The starting design is a nanobody (VHH) directed against the putative bacterial chaperone CsaA.

Target sequence: MTPFEAFNEVDIRIGEVVRVELNEKANKPAYKFWINFGELGEKTTSAQYTKLYSPEELVGQQVVCAVNLGSRKIAGFTSEVLMLGVDRAPGEVVYLTTERPVALGSKIF

Starting nanobody: DVQLVESGGGLVQPGGSLRLSCAASGFLDNIAAMSWFRQAPGKEREFIGAIFLFSGSTYYADSEKGRFTISRDNSKNTLYLQMNSLRPEDTAVYYCAANERRRSGEGRPRFYWGQGTLVTVSS

Folding the sequences together gives this model.
Amino acid sequence: MTPFEAFNEVDIRIGEVVRVELNEKANKPAYKFWINFGELGEKTTSAQYTKLYSPEELVGQQVVCAVNLGSRKIAGFTSEVLMLGVDRAPGEVVYLTTERPVALGSKIF
Amino acid sequence: DVQLVESGGGLVQPGGSLRLSCAASGFLDNIAAMSWFRQAPGKEREFIGAIFLFSGSTYYADSEKGRFTISRDNSKNTLYLQMNSLRPEDTAVYYCAANERRRSGEGRPRFYWGQGTLVTVSS
């Protein structure tokens, strides 16, 4: 499989954050996210975006997620997607977003 | 800036219904969501639900299942909260809120609050 073919195997979509809560059972600080992907439905994830963001400021934002990596439980919460981010500094994860709003469920290419 | 003005609060009997309004004005082009909150005496402010302006989707807190409906007037930038089957424990000040979408080059998105409208549920 070429790198280009491997990239195309990962399904990356735009979602809208509808709910954020602290994952109190997680060993490391993490938020639970509920994310609307339009026709793909609502999906969930637990991710370590607690250092730079409050829950309130994340609601309504568009986020970039891999949606086909499989589900796993993290501290009793199901992670169905990977919310993509970049470390700005150790532990300071910055989420990726669209430069302007796009349709929910839009595929990254 | 964005201004939010709630109205429609008042006294209602248990089992009754009430519709709250939130009129939004000012620069609204970059608002991502509008929400309803409430604060009962001696309690923390509690999220009720939101409407997301780009998608049109609504989301409700688990505790408010089936009794409250959020809607928006397409022509007037007005958010509504329809409350049915009201109970004395719904007595609170109800707040409208709005939050900005994050934009390139901006600091934190702003969060705007109305001044609230009082709902009293009592026989």
């Amino acid at each position: 499989m070429t790198p280009f073919e491997a990239f195309n195997e990962v399904d990356i979509r735009i979602g809208e954050v509808v709910r954020v809560e602290l994952n109190e059972k997680a060993n490391k600080p993490a938020y639970k996210f509920w994310i609307n992907f339009g026709e793909l439905g609502e999906k969930t994830t637990s991710a370590q975006y607690t250092k730079l963001y409050s829950p309130e400021e994340l609601v309504g934002q568009q986020v970039v997620c891999a949606v086909n990596l499989g589900s796993r439980k993290i501290a009793g919460f199901t992670s169905e997607v990977l919310m993509l981010g970049v470390d700005r500094a150790p532990g300071e994860v910055v989420y990726l977003t669209t430069e302007r709003p796009v349709a929910l469920g839009s595929k990254i290419f | 800036d964005v201004q939010l003005v709630e109205s429609g609060g008042g006294l209602v009997q248990p089992g009754g219904s009430l519709r709250l309004s939130c009129a939004a004005s000012g620069f609204l082009d970059n608002i991502a969501a509008m929400s309803w909150f409430r604060q009962a005496p001696g309690k923390e402010r509690e999220f009720i639900g939101a409407i997301f302006l780009f998608s049109g989707s609504t989301y409700y807190a688990d505790s408010e299942k089936g009794r409250f409906t959020i809607s928006r007037d397409n022509s007037k930038n007005t958010l509504y909260l329809q409350m049915n089957s009201l109970r004395p424990e719904d007595t609170a000040v109800y707040y409208c809120a709005a939050n900005e979408r994050r934009r390139s080059g901006e600091g934190r998105p702003r969060f705007y609050w109305g001044q609230g409208t009082l709902v009293t549920v009592s026989s």

Residues are numbered sequentially along each chain, without an antibody numbering scheme. All structures and outcomes described here are computed predictions, and none has been tested experimentally.

The nanobody sits mainly on its second and third complementarity-determining regions (CDRs). In CDR2, F52 and Y59 cover the target strand around V18, while F54 rests on the target loop from P101 to A103. CDR3 makes a more polar attachment, with R102 and R108 both forming salt bridges to E57 in a target helix. Each variant carries a substitution in the binder and is compared with the baseline, the best design up to that point.

## Phenylalanine at position 109

P109F leaves the prediction essentially unchanged and is not kept. The CDR3 proline only grazes target E57 and Q61, whereas phenylalanine lies against target Y53 and E57 and bonds to E57 through its backbone. Binder S57, R102 and R108 meanwhile lose hydrogen bonds, which may cancel the gain.

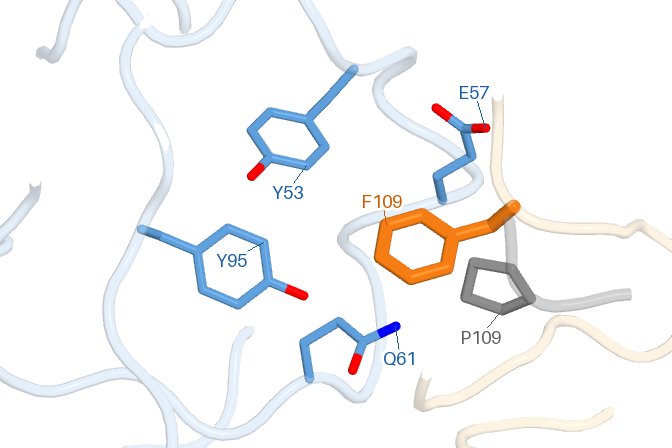
P109F, with the old side chain in gray, the new one in orange, and target Y53, E57, Q61 and Y95 in blue. Here and below, any dashes link polar atoms that lie close in one sampled model; the discussion ignores those that don't recur across predictions.

## Isoleucine at position 102

R102I is strongly disfavored by the calculation. Besides pairing with target E57, the arginine hydrogen-bonds to target Y95 and, through its backbone, to Q61. Isoleucine has no polar side-chain group to offer, a likely reason why the nanobody can no longer be placed reliably.

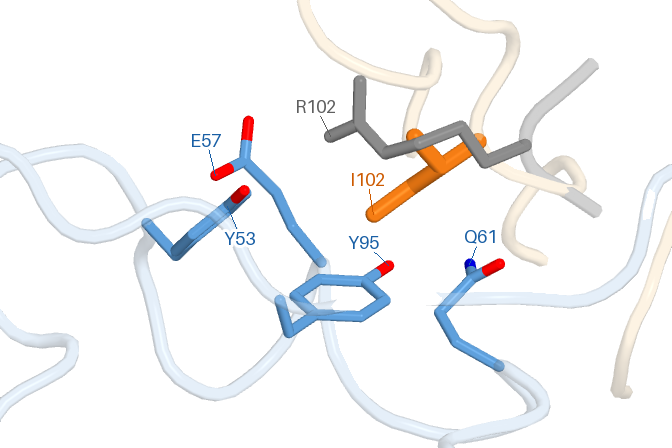
R102I beside target Y53, E57, Q61 and Y95.

## Asparagine at position 108

R108N comes out far behind in the prediction. This CDR3 arginine links the backbone of target L52 to the carboxylate of E57. Asparagine is neutral and probably too short to span them, and the binding arrangement becomes uncertain.

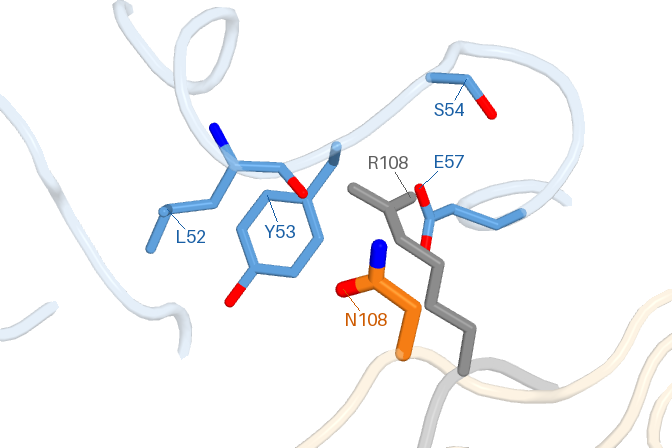
R108N with target L52, Y53, S54 and E57.

## Leucine at position 108

With R108L, the modelled interface deteriorates sharply. A leucine side chain can supply neither the salt bridge to target E57 nor the hydrogen bond to L52. No dependable complex emerges, suggesting that hydrophobic bulk cannot replace those interactions.

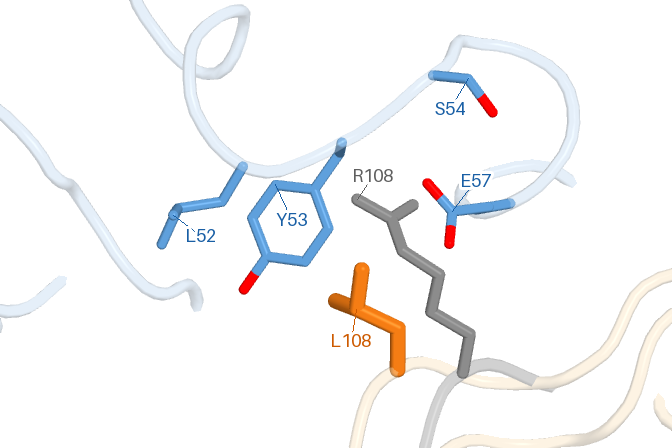
R108L near target L52, Y53, S54 and E57.

## Glycine at position 57

The calculation disfavors S57G. The CDR2 serine hydrogen-bonds to N36 on a target strand, while glycine makes no lasting contact. Binder F37 gains a contact with target E56, apparently too little to offset the lost hydroxyl or the added flexibility.

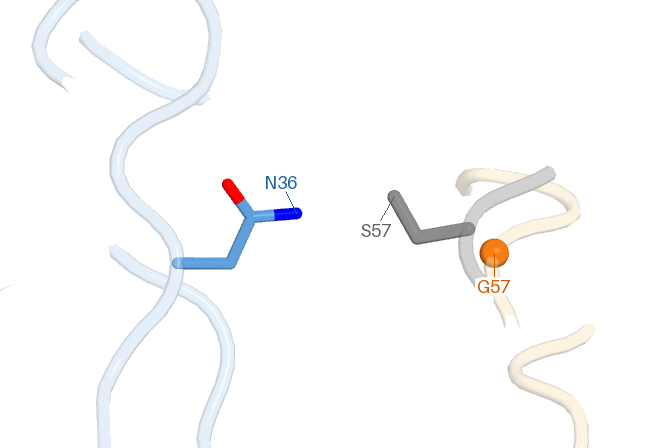
S57G opposite target N36.

## Glutamine at position 57

S57Q falls far behind in the prediction. Glutamine could in principle hydrogen-bond to target N36 as serine does, yet the nanobody has no well-defined placement. The longer side chain may fit poorly, though no contacts are available to confirm this.

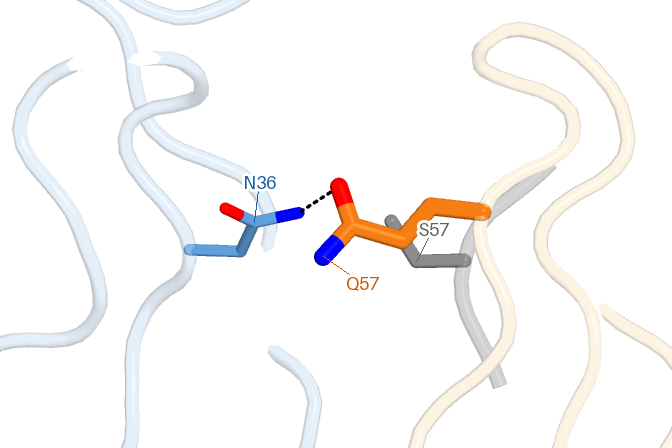
S57Q alongside target N36.

## Glutamine at position 108

R108Q is heavily disfavored by the calculation, so the starting design remains the baseline. Glutamine reaches farther than asparagine but still cannot form a salt bridge with target E57, and the complex is again uncertain. Together, the asparagine, leucine and glutamine variants suggest that this site needs the charge and reach of arginine.

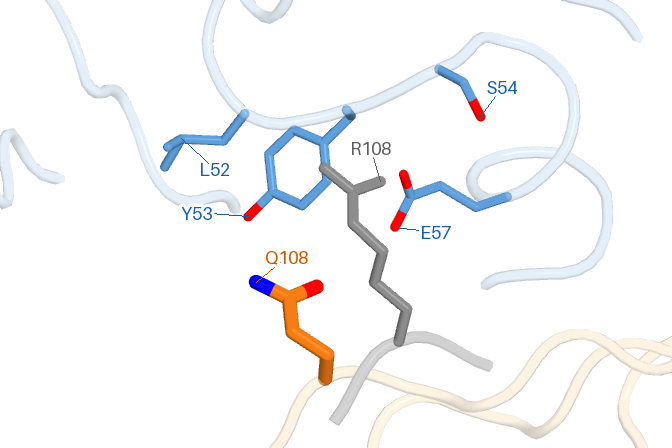
R108Q among target L52, Y53, S54 and E57.

## Valine at position 99

N99V comes out ahead in the prediction and becomes the baseline. This CDR3 position exchanges a hydrogen bond to the backbone of target V59 for close contact with E57.

The change spreads to other residues. Binder R102 gives up its salt bridge to target E57 and its bond to the Y95 side chain, bonding instead to target Y53 and the Y95 backbone. Binder R108 settles against target Y53, and binder S57 releases target N36. A compact, branched side chain may let CDR3 seat better overall, even at the cost of some polar contacts.

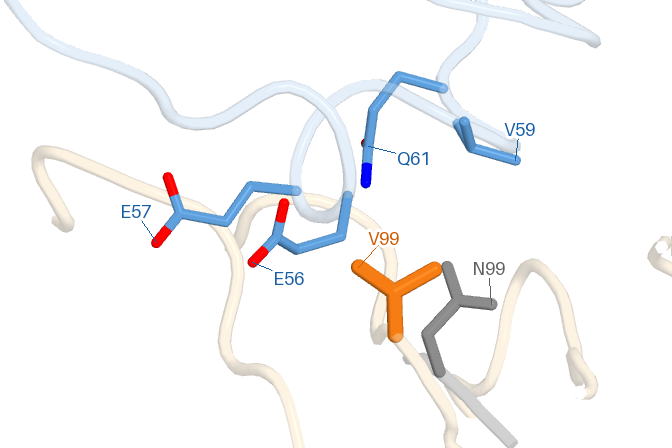
N99V facing target E56, E57, V59 and Q61.

## Leucine at position 111

Adding F111L improves the modelled interface, making N99V+F111L the baseline. Both side chains lie against target E56 and E57, so the difference appears elsewhere: binder A33 meets target V59 and framework F37 meets target E56, while binder F54 loses target A103. The smaller leucine plausibly allows the neighboring surface to approach the target helix.

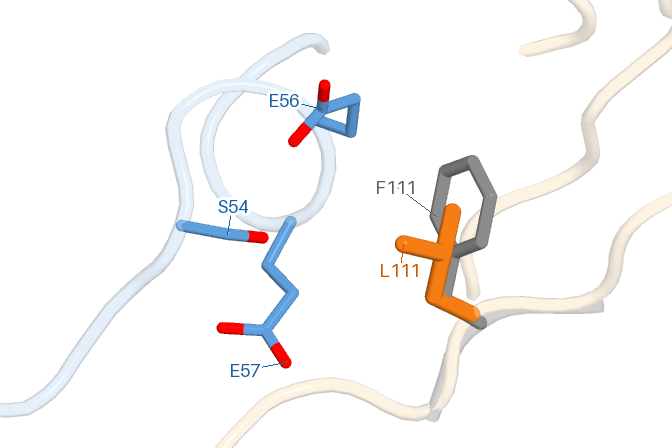
F111L next to target S54, E56 and E57.

## Leucine at position 99

V99L causes a large deterioration in the modelled interface and is set aside. Valine fits against target E57, but with leucine the nanobody cannot be positioned with any assurance. Since both residues are hydrophobic, size or branching is the likely cause.

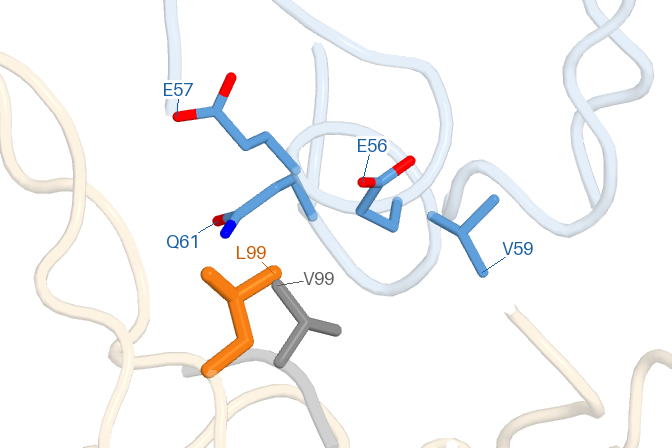
V99L with target E56, E57, V59 and Q61.

## Arginine at position 52

The prediction puts F52R far behind the baseline. Arginine keeps the contacts of phenylalanine with target E16, V18, V59 and G60, adding a salt bridge to E16 and a hydrogen bond to the V18 backbone. Other CDR2 residues also gain contacts, although framework F47 loses target R19. The contacts alone do not explain the result; burying a charge against the target valines may cost more than the new bonds return.

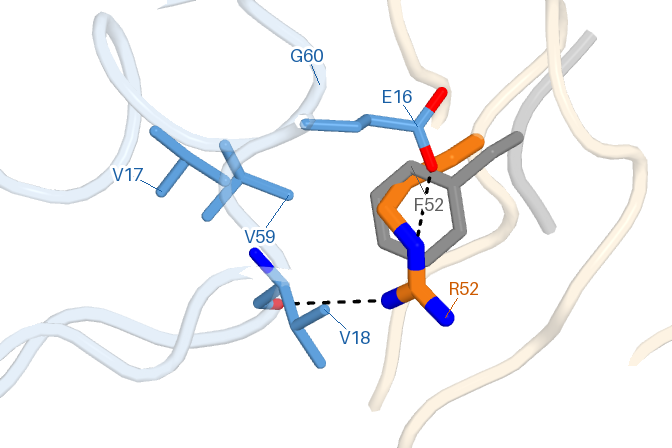
F52R over target E16, V18, V59 and G60.

## Leucine at position 107

G107L is favored by the calculation, and the baseline becomes N99V+F111L+G107L. Glycine scarcely reaches target Y53, whereas leucine nestles against target L52 and R88 and bonds to Y53 through its backbone. Binder R108 also regains its hydrogen bond to the target L52 backbone. The new side chain appears to cover unused surface and may steady this stretch of CDR3.

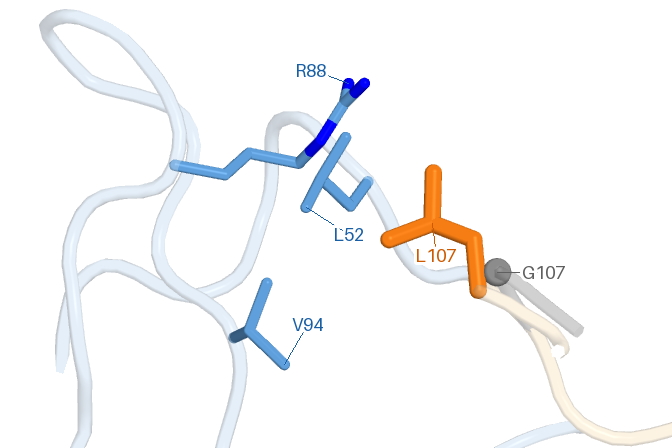
G107L near target L52, R88 and V94.

## Tyrosine at position 102

R102Y comes out behind in the prediction. The backbone bond to target Q61 survives, but the interactions of arginine with target Y53 and Y95 disappear. Binder L107 also loses its hold on target L52, Y53 and R88, suggesting that R102 helps organize the loop in a way the aromatic ring cannot.

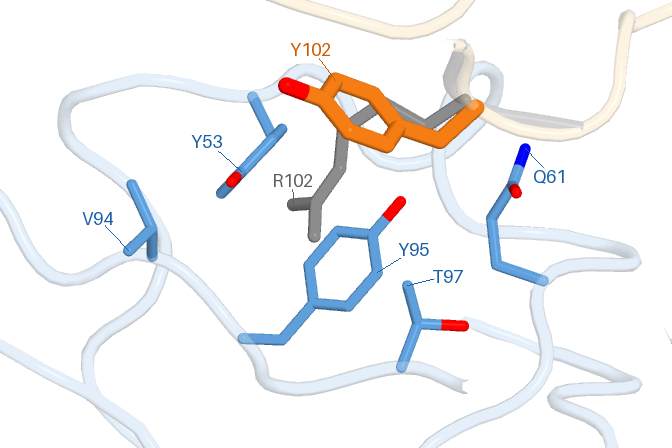
R102Y among target Y53, Q61, V94, Y95 and T97.

## Leucine at position 99 alongside L107

V99L, now made on the baseline containing L107, is again strongly disfavored by the calculation. This time leucine can be seen touching target E57 and Q61, but binder A32, A33 and Y59 lose target G60, V59 and V18, respectively. The extra bulk may prop CDR1 and part of CDR2 away from the surface.

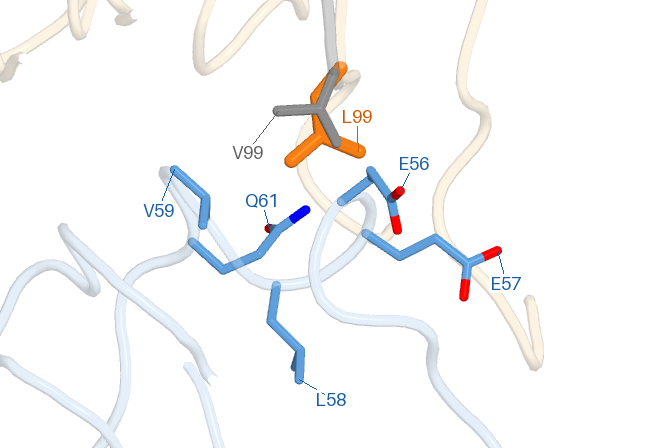
V99L beside target E56, E57, L58, V59 and Q61.

## Glutamine at position 101

R101Q is level with the baseline in the prediction and is not adopted. The CDR3 arginine hydrogen-bonds to target T98 and the R100 backbone and lies along R100 and P101. Glutamine bonds to target T97 instead, so this loop seems to accept different polar partners.

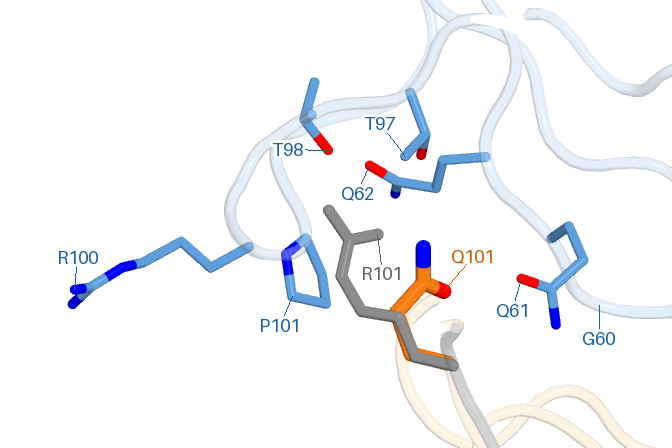
R101Q near target T97, T98, R100 and P101.

## Leucine at position 52

The modelled interface fares about the same with F52L, and phenylalanine stays. Leucine retains target E16 and V18 but no longer reaches V59 or G60, while binder F54 picks up target L104. Set against F52R, this suggests that hydrophobic character matters more here than an aromatic ring.

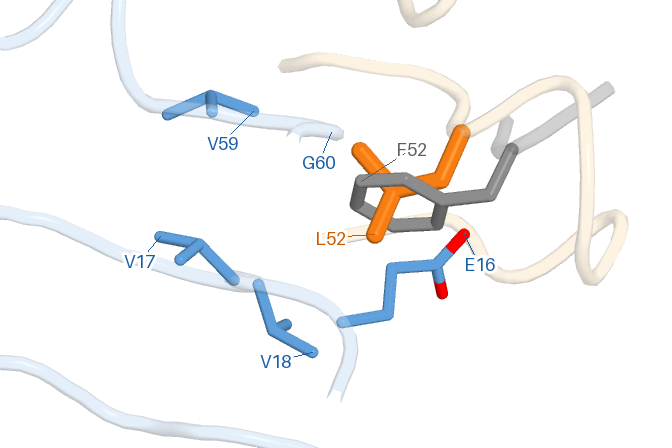
F52L facing target E16, V18, V59 and G60.

## Serine at position 59

Y59S is neither favored nor disfavored by the calculation, leaving the baseline unchanged. Tyrosine rests on target V18 and R19; serine keeps V18 and hydrogen-bonds to its backbone. Elsewhere, binder F54 gains target L104 and binder L111 loses target E57, and these exchanges appear to balance.

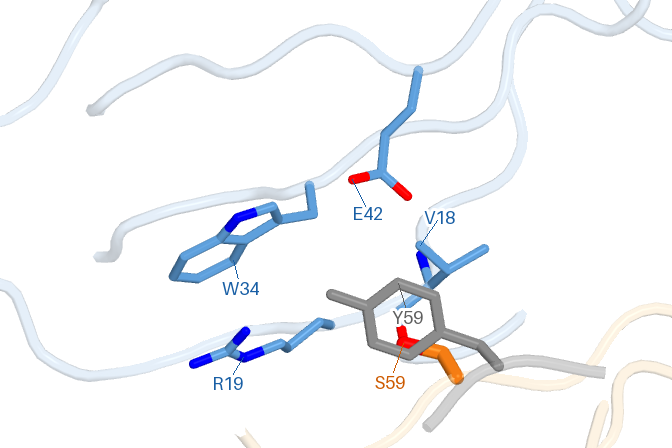
Y59S with target V18, R19, W34 and E42.

## The resulting design and its interface

The best design overall is N99V+F111L+G107L, which comes out far ahead of the start and has a confidently predicted interface.

Final nanobody: DVQLVESGGGLVQPGGSLRLSCAASGFLDNIAAMSWFRQAPGKEREFIGAIFLFSGSTYYADSEKGRFTISRDNSKNTLYLQMNSLRPEDTAVYYCAAVERRRSGELRPRLYWGQGTLVTVSS

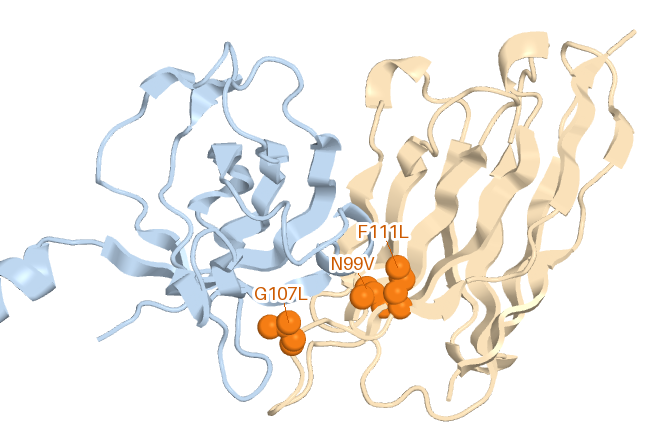
The final complex, with the target in pale blue, the binder in pale orange, and the side chains introduced by N99V+F111L+G107L as orange spheres.

The predictions favor a binder whose CDR3 is anchored by arginines at 102 and 108, the former engaging target Y53, Q61 and Y95 and the latter target L52 and E57. Around these anchors they favor aliphatic side chains of suitable size: valine at 99 and leucine at 111 against the target helix, and leucine at 107 against target L52 and R88. In CDR2, they favor a hydrophobic residue at 52, either phenylalanine or leucine, over target V18. Serine is preferred at binder position 57 in the starting design, although its hydrogen bond is absent from the final one. Binder positions 59, 101 and 109 each tolerate the one alternative tried.

The calculations argue against replacing either anchoring arginine, enlarging binder V99 to leucine, or placing a positive charge at binder position 52. Added contacts do not guarantee better predicted binding, so each substitution is best judged by how the whole nanobody sits afterwards.